# Side-chain swaps in a minibinder for a sigma factor-like protein

How can a small protein cover a greasy patch while also accommodating the charges around it? That was the problem posed by this site on a sigma factor-like helix-turn-helix DNA-binding protein, where helices presented alanines, leucines and aromatic rings beside arginines and acidic side chains. All structures and binding outcomes here were computed, not measured.

Target sequence: MDDHGPGAYAEFEAFVAGAAGRLLHVAVLLTAEPETEPPAARRLLADALARTYANWRRVRGDDPYDHTRRELCDAFARTGWRHHGGRGLLARLGPLERLVLVLRVYEGVAEEVTAAQLGLPVERVRVLCNRAVAAMRSREAA

Starting minibinder, 64 residues: MSDEEVESNDPEEVLAAAILIRLDAMENGPSEEKLERIRRLMKKVQGDPVVEEYLKRLLEQFEQ

The binder met the target through its first and third helices. Each variant was made from, and compared with, the best design so far, called the parent sequence.

## 1. p.Arg57Tyr

The swap p.Arg57Tyr ranked worse than the starting design. Binder Arg57, in helix 3, had rested against target Tyr9, and the variant could not be placed reliably. A rigid ring may have been a poor substitute for a flexible, charged chain.

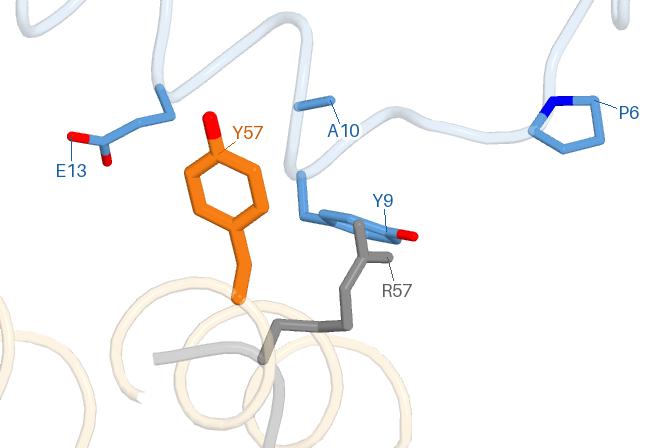
The p.Arg57Tyr swap, with the old side chain gray, the new one orange, and target Pro6, Tyr9, Ala10 and Glu13 blue. Only one of the repeated predictions is pictured each time, with dashes for its possible hydrogen bonds; only those that persist from model to model count as bonds in the text.

## 2. p.Arg22Pro

In helix 1, p.Arg22Pro was predicted to weaken binding. Binder Arg22 had formed a salt bridge with target Glu13, and no dependable complex emerged with proline. Proline lacks the backbone NH needed for helical hydrogen bonding, so it probably disturbed the helix itself.

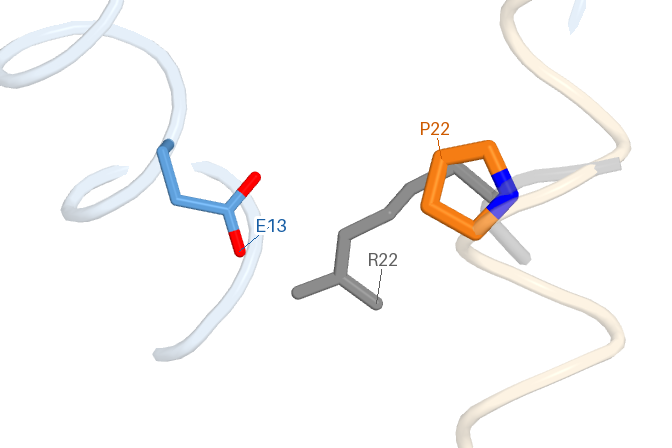
The p.Arg22Pro variant laid onto the parent's pose, beside target Glu13.

## 3. p.Ile19Val/p.Tyr54Glu

The pair p.Ile19Val/p.Tyr54Glu came out behind in the prediction. Binder Ile19, in helix 1, had nestled among target Phe12, Ala46, Leu49 and Ala50, while binder Tyr54, in helix 3, had met target Tyr9, Phe12 and Tyr53. The variant's placement was uncertain. Valine removed a little nonpolar bulk and glutamate replaced a ring with a charge, so either could have been responsible.

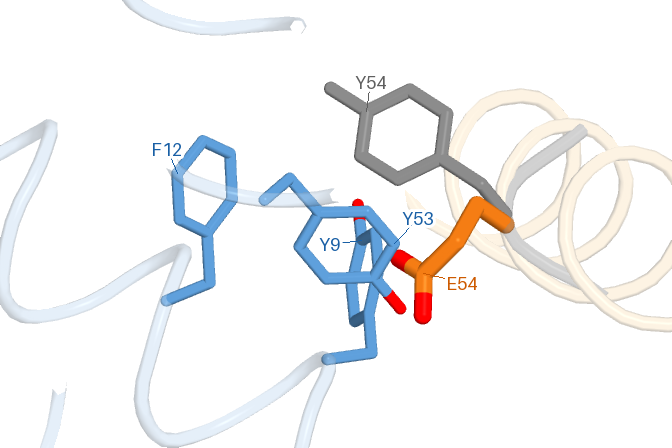
The p.Tyr54Glu swap laid onto the parent's pose, with target Tyr9, Phe12 and Tyr53.

## 4. p.Arg22Ala

With p.Arg22Ala, the binder was predicted to bind more tightly, and this variant became the parent sequence. Alanine gave up the salt bridge to target Glu13 and made no lasting contact of its own. Elsewhere, binder Met26 gained packing against target Val16 and Ala17, while binder Leu20 lost touch with target Arg43.

Small, helix-favoring alanine may have let helix 1 settle differently. The salt bridge was evidently dispensable, which supported a backbone explanation for the proline result.

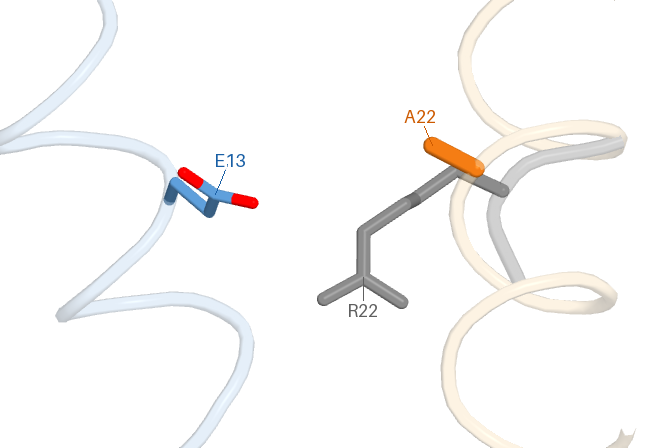
The p.Arg22Ala swap beside target Glu13.

## 5. p.Ile19Tyr

The variant p.Ile19Tyr ranked far worse. Isoleucine had fitted against target Phe12, Ala46, Leu49 and Ala50, whereas tyrosine yielded no trustworthy arrangement of the two chains. Its ring was probably too large for this space, and its hydroxyl ill suited to the nonpolar lining.

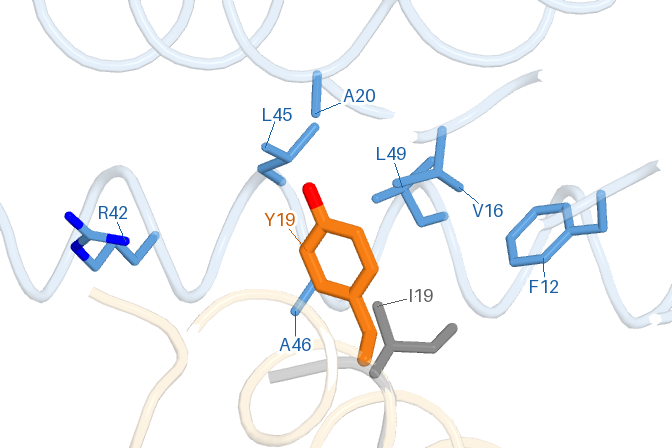
The p.Ile19Tyr variant laid onto the parent's pose, amid target residues including Phe12, Ala46 and Leu49.

## 6. p.Ile19Trp

At the same position, p.Ile19Trp was predicted to destabilize the complex greatly. The isoleucine packing around target Phe12 and Leu49 gave way to an unresolved binding mode. Since tryptophan has no hydroxyl, bulk was the simplest explanation common to both aromatic swaps.

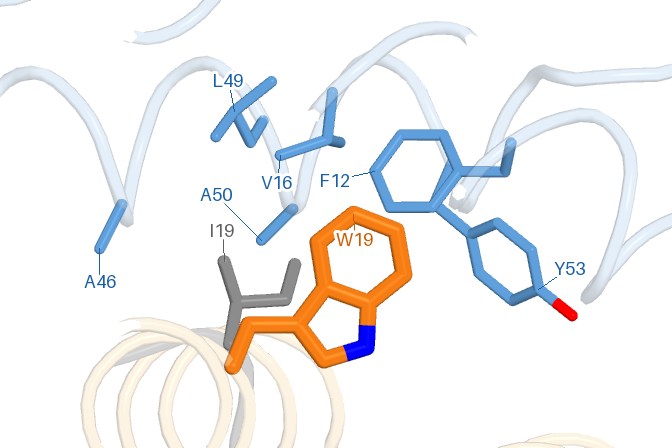
The p.Ile19Trp variant laid onto the parent's pose, with target residues including Phe12, Leu49, Ala50 and Tyr53.

## 7. p.Leu15Ile

The binder carrying p.Leu15Ile was predicted to bind much more weakly. Its Leu15, in helix 1, had lain against target Ala50 and Tyr53, and the new contacts could not be assigned with confidence. Isoleucine has the same atoms as leucine but branches at the beta carbon, next to the backbone, which may have spoiled the fit or strained the helix.

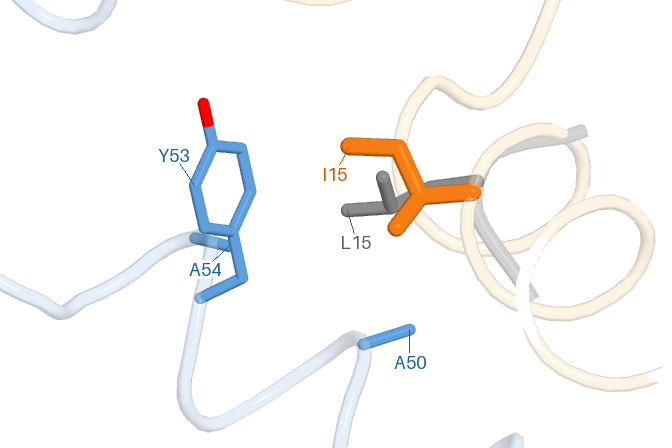
The p.Leu15Ile swap facing target Ala50, Tyr53 and Ala54.

## 8. p.Glu27Ile

The swap p.Glu27Ile came out far behind in the prediction. Binder Glu27, late in helix 1, had formed a salt bridge with target Arg42, and the variant found no convincing position on the target. Isoleucine cannot pair with a positive charge, so the loss of that pairing was a plausible cause.

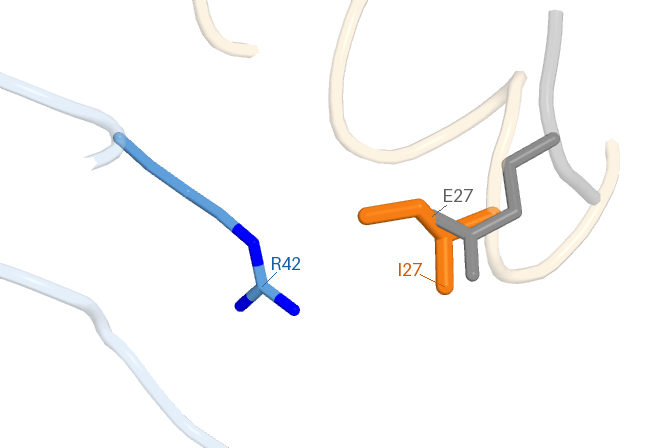
The p.Glu27Ile swap beside target Arg42.

## 9. p.Glu12Ser/p.Leu23Glu

Together, p.Glu12Ser/p.Leu23Glu ranked worse. In helix 1, binder Glu12 had formed a salt bridge with target Arg51, and binder Leu23 had leaned on target Leu45 and Leu49. The modelled binder now sat differently, its Ser12 grazing target Leu89 and Met136 and its Glu23 just reaching target Val105. A carboxylate facing leucines could have disfavored the original site, but neither swap was tested alone.

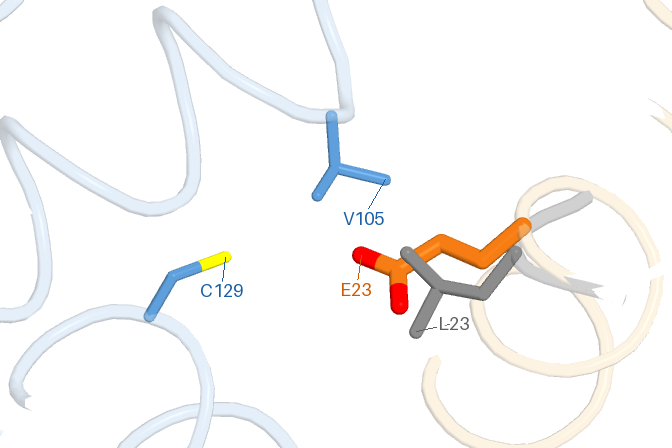
The p.Leu23Glu swap, with the old binder laid onto the new pose near target Val105 and Cys129.

## 10. p.Leu15Val

Introducing p.Leu15Val was predicted to weaken binding sharply. Leucine had covered target Ala50 and Tyr53, while the valine complex was too uncertain to read. Valine is shorter and, like isoleucine, beta-branched. Both results suggested that this position depended on leucine's shape as well as its greasiness.

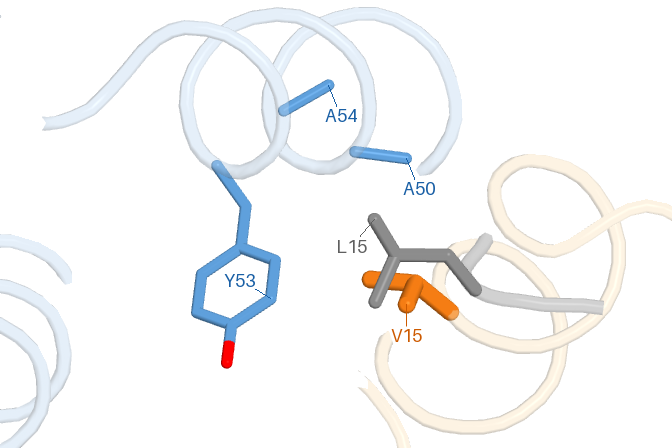
The p.Leu15Val swap facing target Ala50, Tyr53 and Ala54.

## 11. p.Ala16Ser/p.Gln61Lys

The variant p.Ala16Ser/p.Gln61Lys was predicted to bind far more tightly and became the parent sequence, retaining p.Arg22Ala. In helix 1, binder Ala16 had simply touched target Asp47. Serine kept that contact and added hydrogen bonds to the aspartate's side chain and backbone. In helix 3, binder Gln61 had hydrogen-bonded to target Tyr9 and Glu13, whereas lysine lay along that glutamate and formed a salt bridge with it. Binder Met26 lost its contact with target Ala17.

Each swap supplied a suitable partner for an acidic target residue, which probably explained the gain, though their shares could not be separated.

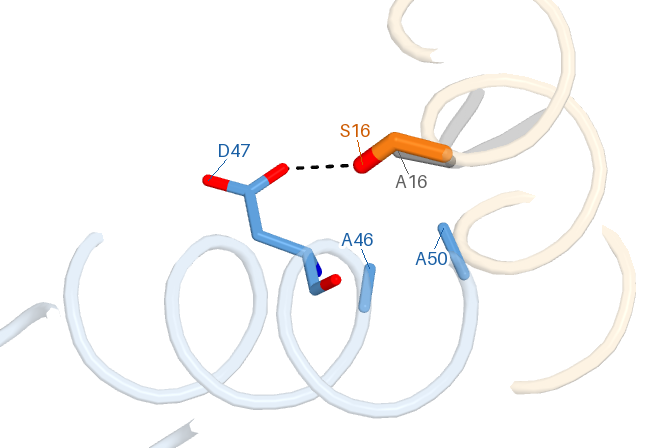
The p.Ala16Ser swap with target Ala46, Asp47 and Ala50.

## 12. p.Asp3Leu/p.Val50Tyr

The combination p.Asp3Leu/p.Val50Tyr ranked far worse. Binder position 3, in a loop, had no persistent contact before or after. In helix 3, binder Val50 had touched target His4 and Tyr53, but tyrosine retained only the histidine. Poor accommodation of the ring was a reasonable inference, although an effect of the loop swap could not be excluded.

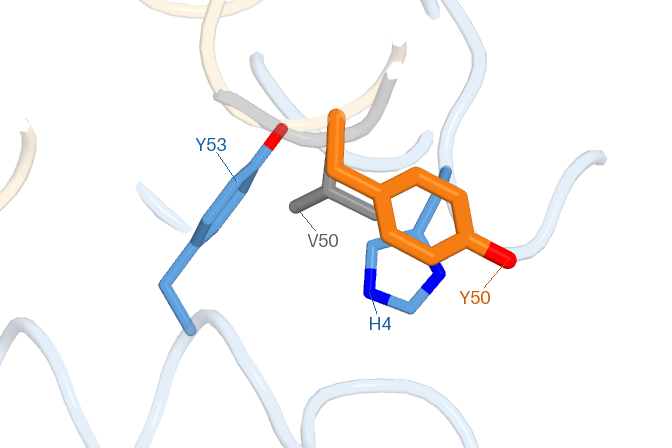
The p.Val50Tyr swap with target His4 and Tyr53.

## 13. p.Glu12Met

The swap p.Glu12Met was predicted to stabilize the complex and was carried into the parent sequence. Glutamate's salt bridge with target Arg51 was replaced by methionine packing against target Ala50, Arg51 and Ala54. A flexible nonpolar chain can cover alanine methyl groups and the hydrocarbon stem of arginine, which was apparently worth more here than the charge pair.

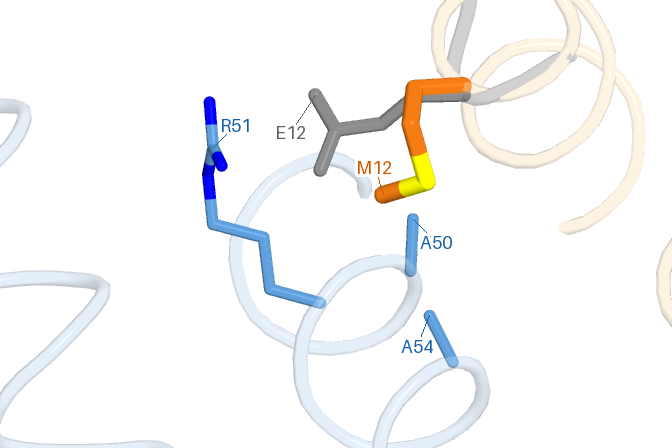
The p.Glu12Met swap with target Ala50, Arg51 and Ala54.

## 14. p.Leu23His/p.Tyr54Ile

With p.Leu23His/p.Tyr54Ile, the design came out far behind in the prediction. Binder Leu23 had contacted target Leu45, Ala46 and Leu49, and binder Tyr54 had joined target Tyr9, Phe12 and Tyr53. No credible docking emerged for the variant. Polar histidine may have suited the leucine patch poorly, isoleucine may have lacked the ring's reach, or both.

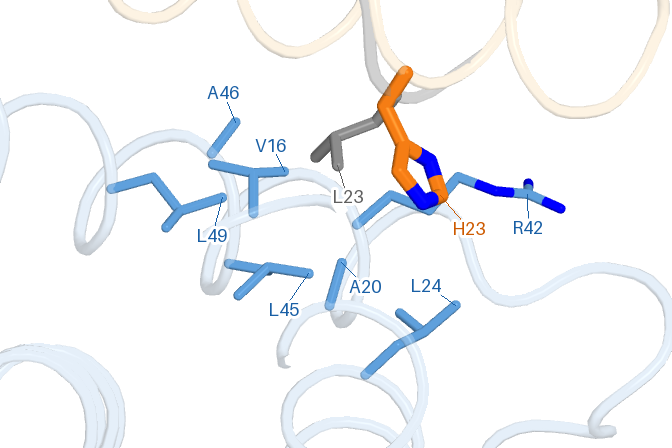
The p.Leu23His swap laid onto the parent's pose, amid target residues including Leu45, Ala46 and Leu49.

## 15. p.Asp3Glu

The variant p.Asp3Glu ranked about the same, and the parent sequence was kept. Neither acid at this binder loop position engaged the target steadily, so lengthening the side chain while preserving its charge presumably mattered little.

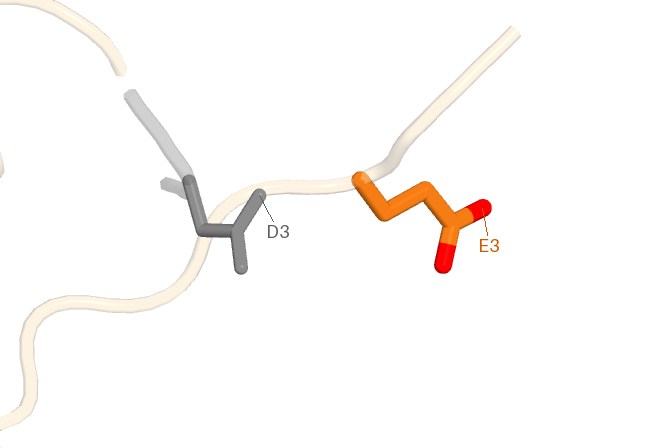
The p.Asp3Glu swap, with the old binder laid onto the new pose and no target residue close enough to draw.

## 16. p.Ser2Glu

Predicted binding was essentially unchanged by p.Ser2Glu, which was not adopted. This binder loop position held no regular contact with either side chain. Binder Ser16 gained a hydrogen bond to target Arg43, but the ranking showed no clear benefit from it.

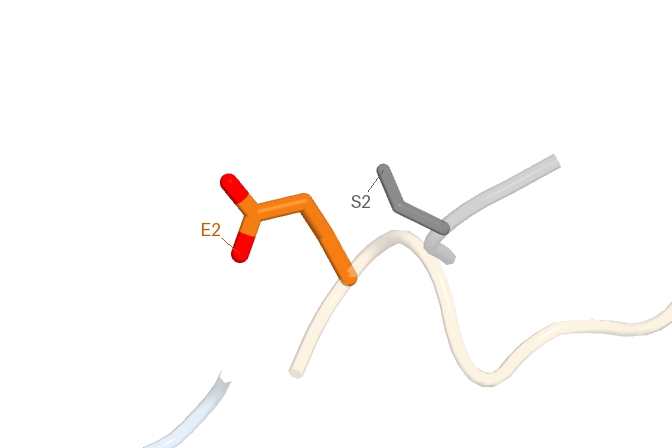
The p.Ser2Glu swap, with the old binder laid onto the new pose and no target residue within drawing range.

## The resulting design

The best design was variant 13, carrying p.Glu12Met/p.Ala16Ser/p.Arg22Ala/p.Gln61Lys. It ranked far better than the start, and its interface was predicted with confidence.

Final sequence: MSDEEVESNDPMEVLSAAILIALDAMENGPSEEKLERIRRLMKKVQGDPVVEEYLKRLLEKFEQ

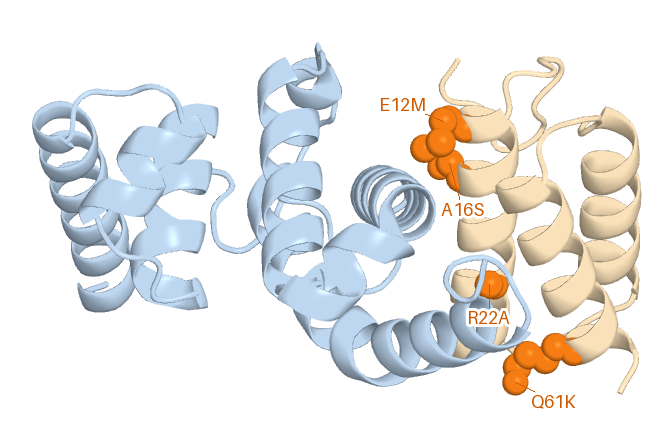
The whole final complex, with the target pale blue, the binder pale orange, and side chains that differ from the start as orange spheres.

## What this target wanted from a binder

The predictions favored a closely fitted nonpolar stripe on helix 1. Binder Met12 and Leu15 covered the target surface from Ala50 to Ala54, while binder Ile19 and Leu23 occupied the patch around target Phe12, Leu45, Ala46 and Leu49. Binder Leu20 and Met26 extended the stripe but were never swapped. From helix 3, the binder's compact Val50, aromatic Tyr54 and long Arg57 met the target's rings.

Around that core, the favored design offered polar partners: binder Ser16 for target Asp47, binder Lys61 for target Glu13, and binder Glu27 for target Arg42. Salt bridges were not automatically an advantage, since methionine at binder position 12 and alanine at 22 each outranked a residue that formed one.

On the binder, the predictions argued against aromatic bulk at 19, beta-branching at 15, proline at 22, isoleucine at 27 and tyrosine at 57. Polar residues at 23, loss of the ring at 54 and a large ring at 50 also looked unfavorable, though only in paired swaps. Placing glutamate at loop position 2 or 3 offered no predicted gain.